# Reading the surface of FluMu Ner

A tryptophan sits in a loop of the target, the DNA-binding protein Ner of the Mu-like prophage FluMu, with a broad ring that can both press against a partner and donate a hydrogen bond. The partner here is a 90-residue helical minibinder.

Target sequence: MTKQRTAKKTALKDWHRADIKAALEKAGWSLRRLAKHHGYSSPTTLTIPLMRPWPKGERIIASAIGRSPAEIWPSRYIEKYSDPIRIASEKALEQEAVCA

Starting binder: HSEAEIEKRFDEFINIFADGIGDENEKYKKAFEEKVKKLKLDSSYKKLEKFFKKYEKEDDEDDEEDDEKFLKEFDKLLEELYEEFKKQLQ

The predicted pose of the binder on its target:
Amino acid sequence: MTKQRTAKKTALKDWHRADIKAALEKAGWSLRRLAKHHGYSSPTTLTIPLMRPWPKGERIIASAIGRSPAEIWPSRYIEKYSDPIRIASEKALEQEAVCA
Amino acid sequence: HSEAEIEKRFDEFINIFADGIGDENEKYKKAFEEKVKKLKLDSSYKKLEKFFKKYEKEDDEDDEEDDEKFLKEFDKLLEELYEEFKKQLQ
């Protein structure tokens, strides 16, 4: 199941993870150094966006490369635009964070 | 209850978990734990926590072999969790 979804999304011009790592390296980062810079206790946390959608991690990596997340993973952001339920969920989580 | 809808909801569940283990702290973790209890996914949550603890103190430099190991193990774990998640939505 998961492998078929990944293969379909790769066909939508998402960057290959080797290219993402190379772009990070050119910008002076490793995934592990970037994760530690952002306070993650597990240095491998930022490998998650290389396999699955995770908008927060995608923003961190894309910012380090100097690109938008939609340039690196276009397939993930086309679905977000067409899915109002996902947008509402993200807003609800943001609202809860503010209320603290 | 289409397969595509279940997959989308599972992705949202994993995104919330990932947000909770990052530099966002107890607020997101508590919200996620409430959702875990309501969906009866306590076992899956424990497996995710153990998995990330296994990799908690790694080297500072990228290691292609370790990254591939992490991704392969995570992919297998997510397949297992997806089947459990699907059962809970039935």

Every structure and binding outcome below is a computer prediction, not a measurement. At each step a script applies several swaps to the incumbent, the best design so far, and they are carried forward only if the variant outranks it. Swaps always refer to the binder.

## Step 1

How does the variant with D23R, D59N and Y82N compare with the incumbent in predicted affinity?

Prediction: It falls short. Loop residue D23 has no lasting contact, loop residue D59 grazes target R32, and Y82 in helix 4 rests on target M1. The variant cannot be placed reliably, so the cause is unclear, though removing two acids and adding an arginine may suit this basic site poorly.

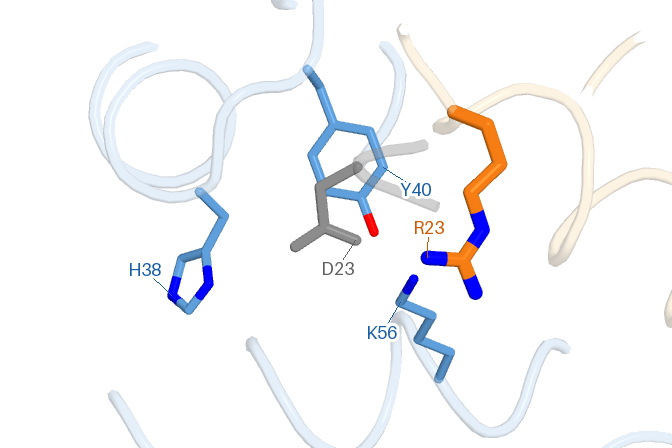
D23R overlaid on the earlier pose near target H38, Y40 and K56, with the old side chain gray, the new one orange and target residues blue. Dashes in these pictures mark polar contacts in a single prediction; the discussion ignores those that don't recur across predictions.

## Step 2

Do Y28F, D59F, D63E and E79G make this a weaker binder?

Prediction: No, modelled binding is about unchanged. In the loop, F59 lies against target R32, which the aspartate only brushes, while E63 gives up a faint touch there and binder D62 leaves target S30. These small changes may cancel. Positions 28 (helix 2) and 79 (helix 4) stay clear of the target.

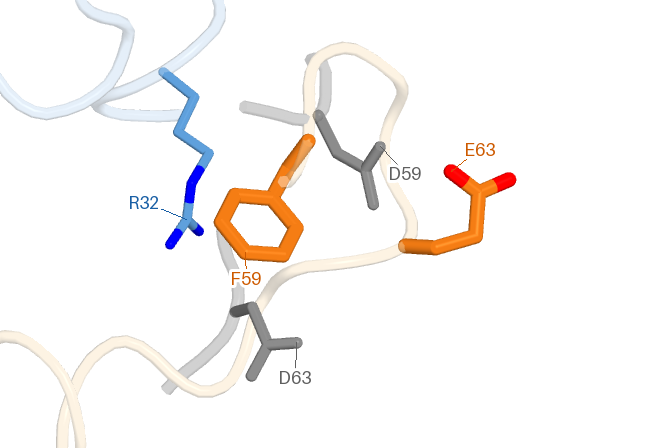
D59F and D63E with target R32.

## Step 3

Are D23E, E68V and E79K harmful or helpful to the complex?

Prediction: Neither; they are computed to be roughly neutral. Valine at 68 in helix 4 cannot keep the salt bridge to target R17, and binder E56 slips off target S41. Positions 23 and 79 remain out of contact. The R17 bridge therefore looks dispensable.

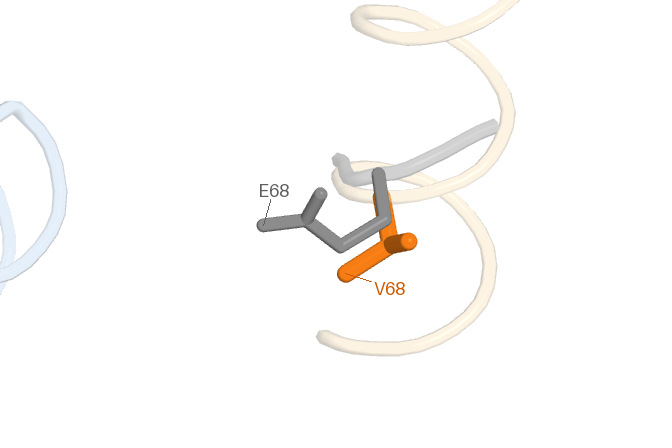
E68V, with the old binder overlaid on the new pose and no target residue near enough to draw.

## Step 4

In which direction do E58A and L78M shift predicted affinity?

Prediction: Neither; it likely stays level. Loop position 58 trades a glancing contact with target K36 for equally light ones with R32 and P43. In helix 4, L78 lies against target M51 and R52, whereas methionine only skims R52. Binder E56 again leaves target S41. These contacts seem to bear little load here.

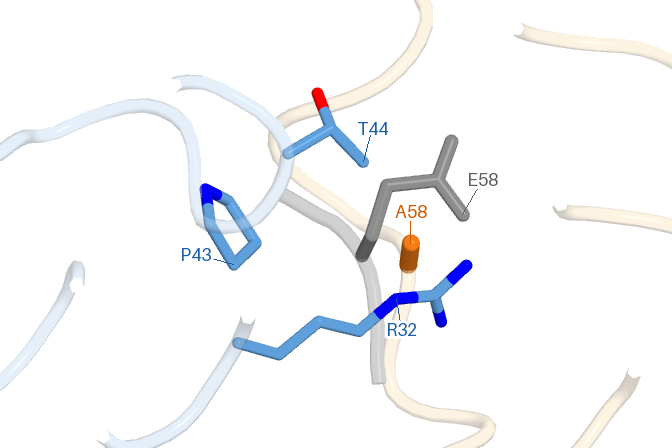
E58A with target R32, P43 and T44.

## Step 5

Do E12Q and E61T leave affinity intact?

Prediction: Yes, predicted affinity is essentially intact. Q12 in helix 1 drops faint contacts with target R86 and S89. Loop residue E61 has a backbone hydrogen bond to target R32, which fades to a light touch with threonine. Both positions appear peripheral.

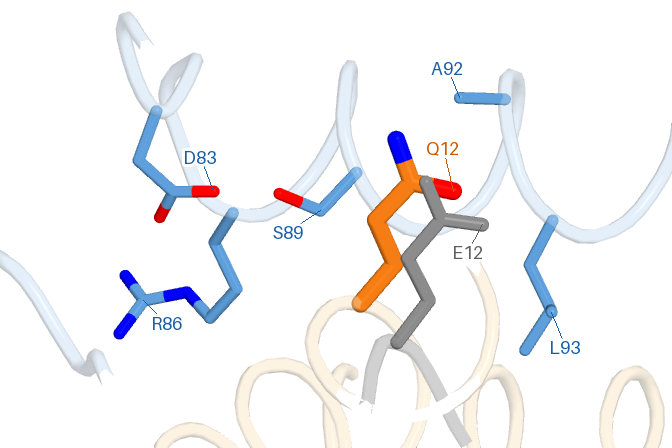
E12Q with target D83, R86, S89, A92 and L93.

## Step 6

Would A18F, D62E and D75A be a move backward?

Prediction: No, a move forward in modelled binding, and this variant becomes the incumbent. In helix 1, A18 reaches only target W54, but phenylalanine spans I48, R52 and W54. Meanwhile loop position 62 loses its hold on target S30, L31 and R32, salt bridge included, and A75 in helix 4 draws back from target M51. The ring's wider nonpolar contact is the likeliest source of the gain, though it is not tested alone.

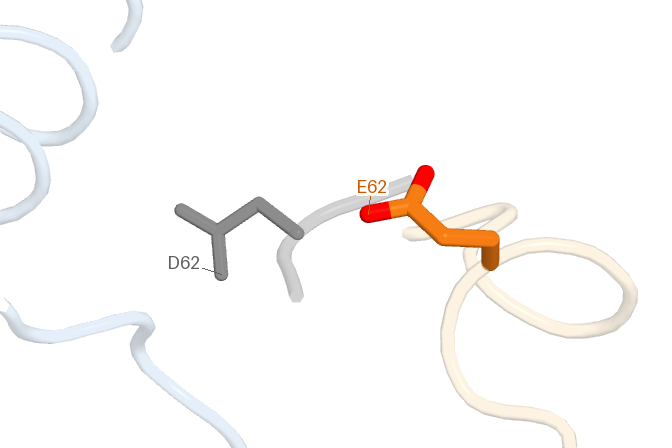
D62E, with the old binder overlaid on the new pose and no target residue close enough to show.

## Step 7

How does the variant with I14A, G22S and K57M compare with the incumbent?

Prediction: Its predicted affinity falls short. Position 14 in helix 1 still grazes target R52. In the loops, S22 meets target Y40 more fully than glycine does, and M57 loses a faint touch on target P43. The binder shifts, with D67 replacing F70 against target T47. These contacts do not readily explain the drop; losing glycine's flexibility or isoleucine's bulk may matter.

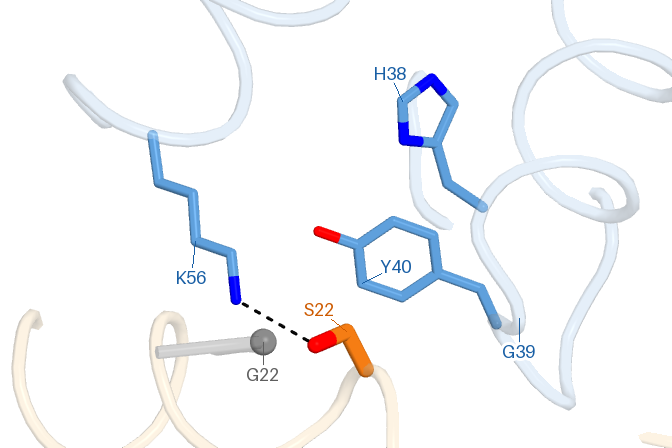
G22S with target H38, G39, Y40 and K56.

## Step 8

Do D19Q, F52E and L71P weaken binding?

Prediction: Yes, it is predicted to be far weaker, with no dependable placement on the target. In the incumbent, D19 (helix 1) hydrogen-bonds to target W54, F52 (helix 3) covers target S42 and I48, and L71 (helix 4) covers target T47 and M51. A charge on a greasy patch and a proline within a helix are both plausible causes.

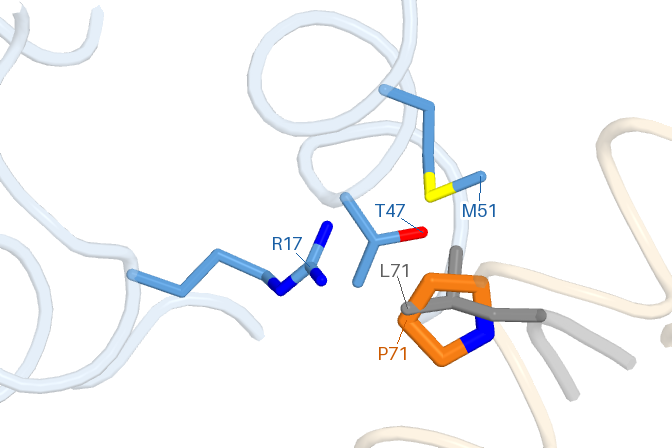
L71P with target R17, T47 and M51.

## Step 9

Are D19L, E34K, E61R and F70W harmful or helpful?

Prediction: Very harmful to the modelled complex. Leucine at 19 cannot accept the hydrogen bond from target W54 and meets target R86 instead. The binder moves and finds some new contacts, but its F18 leaves target W54 and its D11 loses a salt bridge to target R52. W70 in helix 4 keeps target T44 and T47, R61 still grazes target R32, and K34 in helix 2 touches nothing. The lost grip around W54 is the leading suspect.

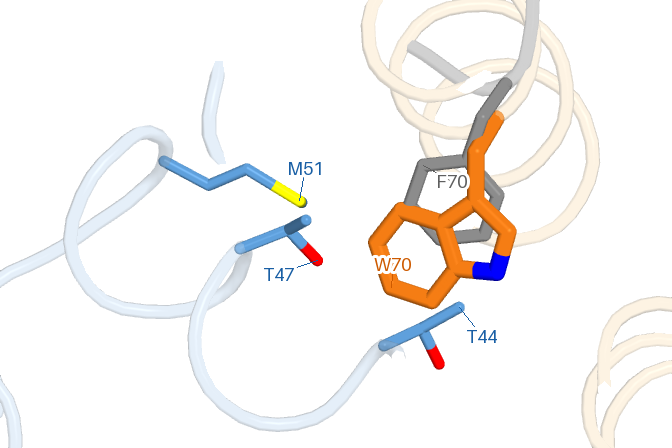
F70W with target T44, T47 and M51.

## Step 10

Which way do Y55L, E64D, E65Q and D67L push affinity?

Prediction: Downward; affinity likely drops sharply, and the binder docks differently. Position 55 in helix 3 still meets target T44. In helix 4, D64 stays out of contact, Q65 brushes target R17, and L67 trades a salt bridge with target K21 for contact with T44. Removing acids beside this basic patch may be the cost, but the swaps cannot be separated.

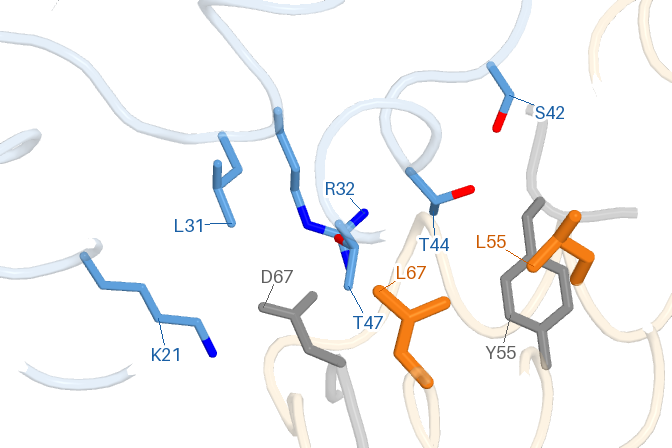
D67L and Y55L with target K21, L31, R32, S42, T44 and T47.

## Step 11

Do D11S and E68M leave affinity intact?

Prediction: Yes, computed affinity holds about steady. S11 in helix 1 replaces a salt bridge to target R52 with a hydrogen bond, and M68 leans on target R17 instead of pairing with its charge. Binder E58 gains target P43, and D67 takes over target T47 from F70. Neither salt bridge seems essential.

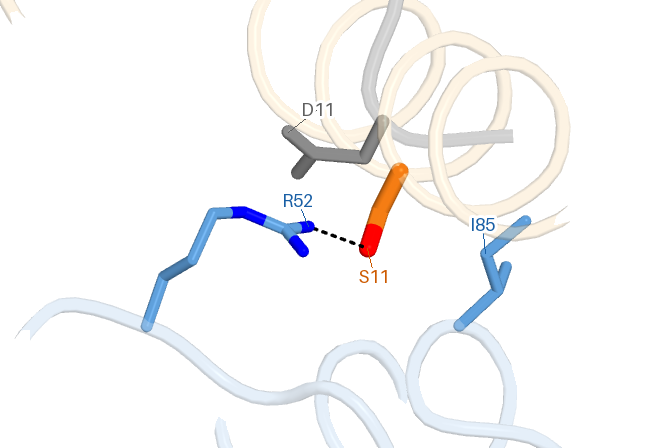
D11S with target R52 and I85.

## Step 12

Would N15H and F52L set the binder back?

Prediction: Yes, predicted binding worsens. N15 in helix 1 hydrogen-bonds to target R52, while histidine turns to target P53 and P55. The smaller L52 loses phenylalanine's contact with target S42 and I48. As the binder resettles, it gains polar links to target R32 but loses those to S41 and K21. Either swap could be responsible.

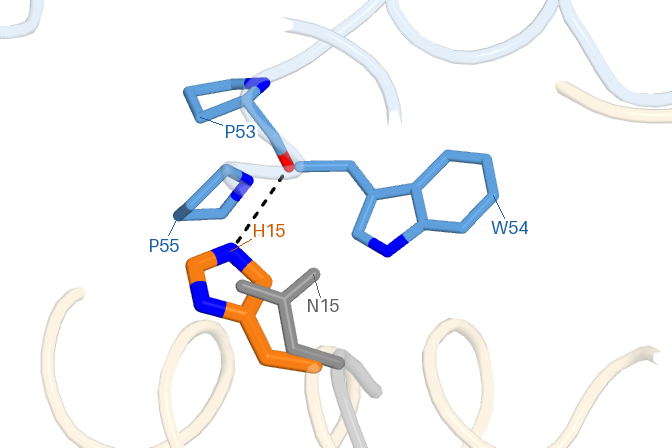
N15H with target P53, W54 and P55, the old binder overlaid on the new pose.

## Step 13

How does the variant with N15E, F18Y and L71Y measure up to the incumbent?

Prediction: It falls far short in modelled affinity and has no trustworthy pose. The swaps alter a hydrogen bond partner of target R52, the ring over target I48, R52 and W54, and the leucine on target T47 and M51. Tyrosine's hydroxyl and extra size may fit these largely nonpolar spots badly.

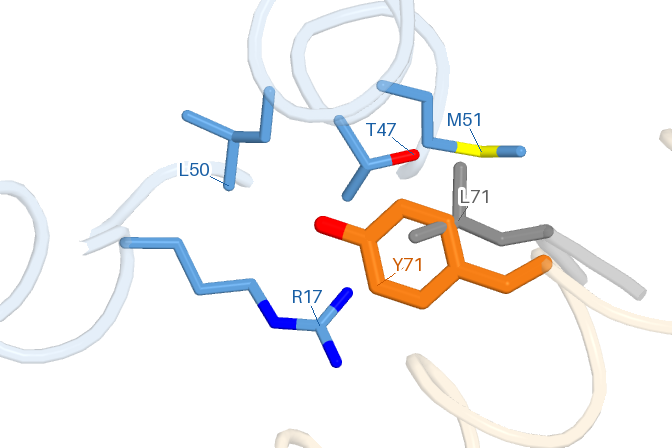
L71Y with target R17, T47, L50 and M51.

## Step 14

Do F18A, F52H and L71A make the binder weaker?

Prediction: Yes, much weaker by prediction, and its position becomes uncertain. Three hydrophobic side chains around target I48 and M51 shrink or turn more polar together. The starting design docks with A18, so that swap alone probably does not explain the collapse.

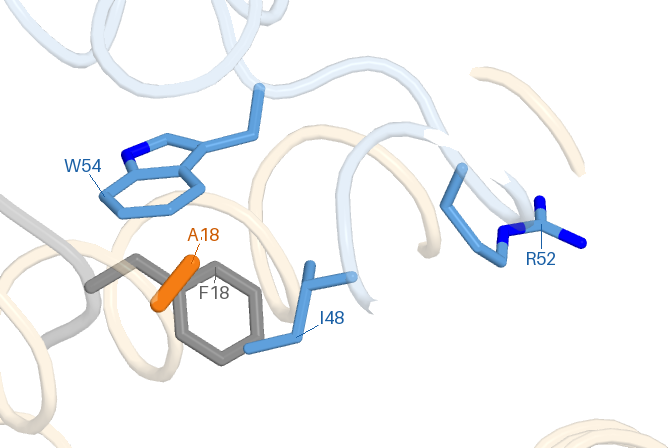
F18A with target I48, R52 and W54.

## Step 15

Do E24P, D59S, F74L and L78M harm or help the complex?

Prediction: They help predicted binding, and this variant is the new incumbent. In the loops, P24 stays out of contact, while S59 gains a backbone hydrogen bond to target R32. In helix 4, L74 keeps phenylalanine's contacts with target I48 and M51, and position 78 goes from grazing target R52 to resting on it. Binder N15 adds target W54, E58 adds target P43, and D67 gives up target K21 while taking T47 from F70. The smaller leucine may let the helix seat better, but no swap is isolated.

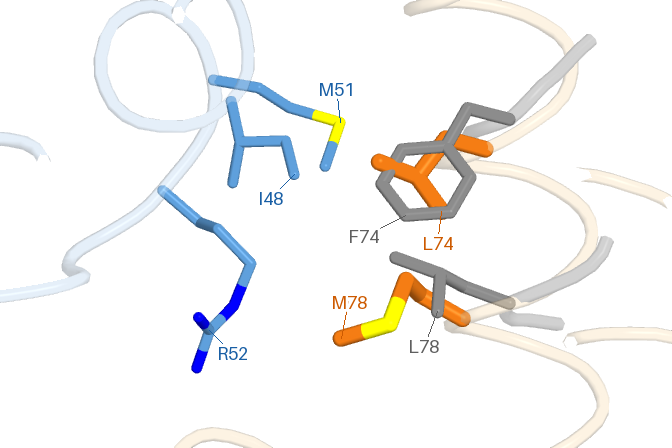
F74L and L78M with target I48, M51 and R52.

## Step 16

In which direction do D11Q and L71A move affinity?

Prediction: Downward; affinity likely drops. Q11 loses the salt bridge to target R52 and only skims R52 and P53. A71 keeps target M51 but no longer reaches T47, where binder F70 replaces D67. Since step 11 tolerates losing that bridge, the shortened side chain at 71 is the likelier cause.

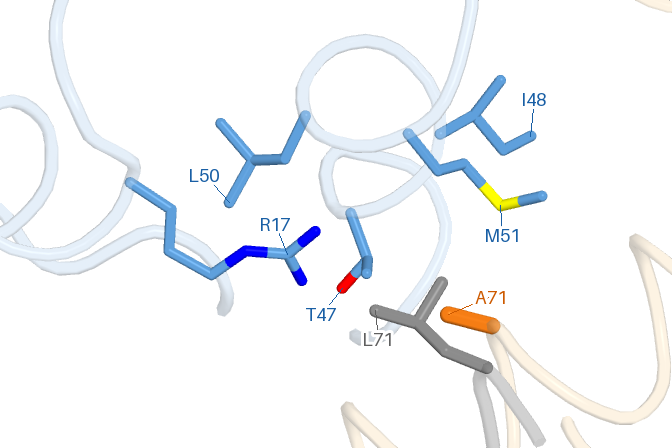
L71A with target R17, T47, I48, L50 and M51.

## Step 17

Do D11S and D66E leave affinity as it is?

Prediction: No, predicted affinity increases, and this variant takes over as the incumbent. S11 exchanges the salt bridge to target R52 for a light touch, and position 66 in helix 4 grazes target R32 before and after. The contacts do not explain the gain, and D11S is also part of the neutral step 11.

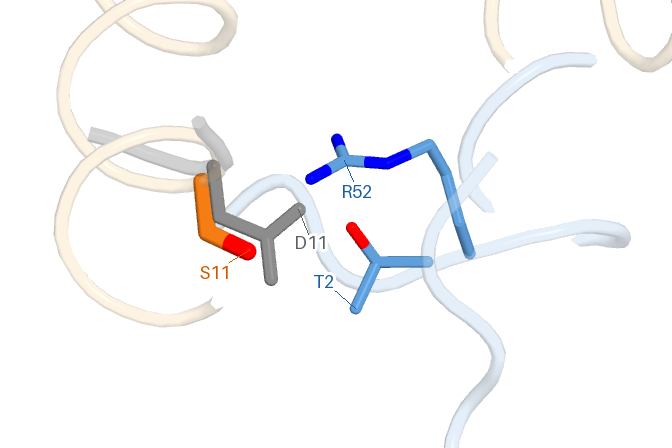
D11S with target T2 and R52.

## Step 18

Would N15D, E61M, D63P and L74Q be a move backward?

Prediction: Yes, modelled binding worsens greatly. D15 moves its hydrogen bond from target R52 to W54, and loop positions 61 and 63 lose faint contacts with target R32. Q74 hydrogen-bonds to target T47 and the I48 backbone but leaves M51. The binder slides, gaining other contacts with target R52 and P55, while its F18 loses R52 and its D19 loses bonds to target W54 and K56. The new polar bonds apparently cannot replace the original fit.

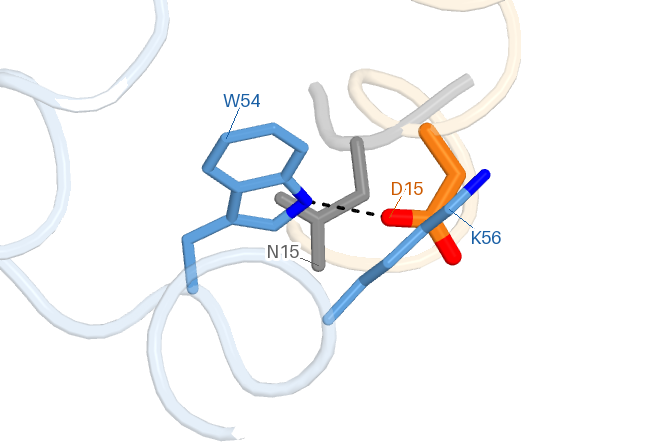
N15D with target W54 and K56, the old binder overlaid on the new pose.

## Step 19

How does the variant with F18T and A75K compare with the incumbent?

Prediction: It falls far short in predicted affinity. T18 retains target W54 but loses I48 and R52, while K75 makes fuller contact with target M51 than alanine does. Losing the ring is the likely cause, though a lysine near this basic surface may contribute.

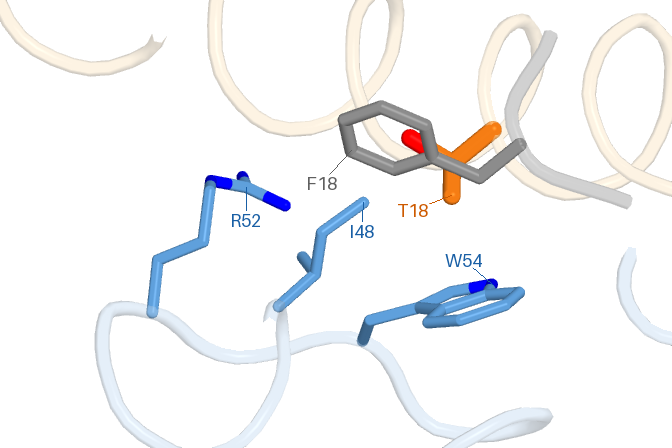
F18T with target I48, R52 and W54.

## What the target wants

The best design comes from step 17 and carries D11S, A18F, E24P, D59S, D62E, D66E, F74L, D75A and L78M. It is predicted to bind far better than the start, with a confidently modelled interface.

Final binder: HSEAEIEKRFSEFINIFFDGIGDPNEKYKKAFEEKVKKLKLDSSYKKLEKFFKKYEKESDEEDEEEDEKFLKELAKLMEELYEEFKKQLQ

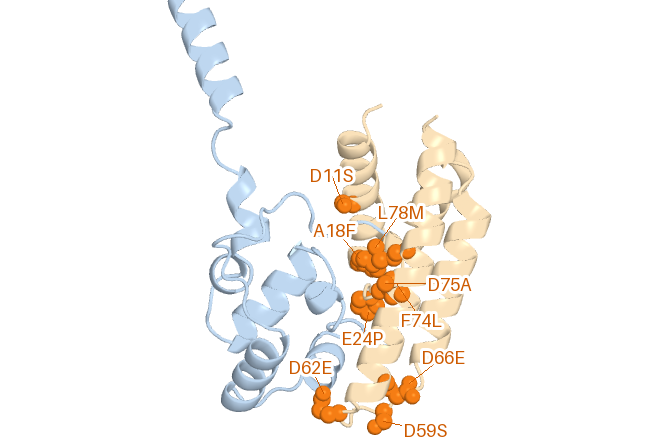
The final complex, with the target pale blue, the binder pale orange and side chains that differ from the start as orange spheres.

The predictions favor a hydrophobic core over target T47, I48, M51, R52 and W54, although every position is judged alongside other swaps. Binder F18 spans target I48, R52 and W54, and F52 and F70 also meet I48. Binder L71 and L74 cover target M51, and M78 lies on target R52. Beside this core, the predictions favor short hydrogen-bonding side chains: binder N15 for target R52, and D19 for target W54.

An acidic rim faces the target's basic residues. In the final model, binder E58 and D67 pair with target R32, D60 with K36, E64 with K21 and E68 with R17. Some salt bridges look expendable, as the swaps at binder 11 and 68 suggest.

The predictions argue against replacing binder N15, F18, D19, F52 or L71, since every variant that does so fares worse. More tentatively, they disfavor a polar side chain at 74 and a hydrophobic one at 67.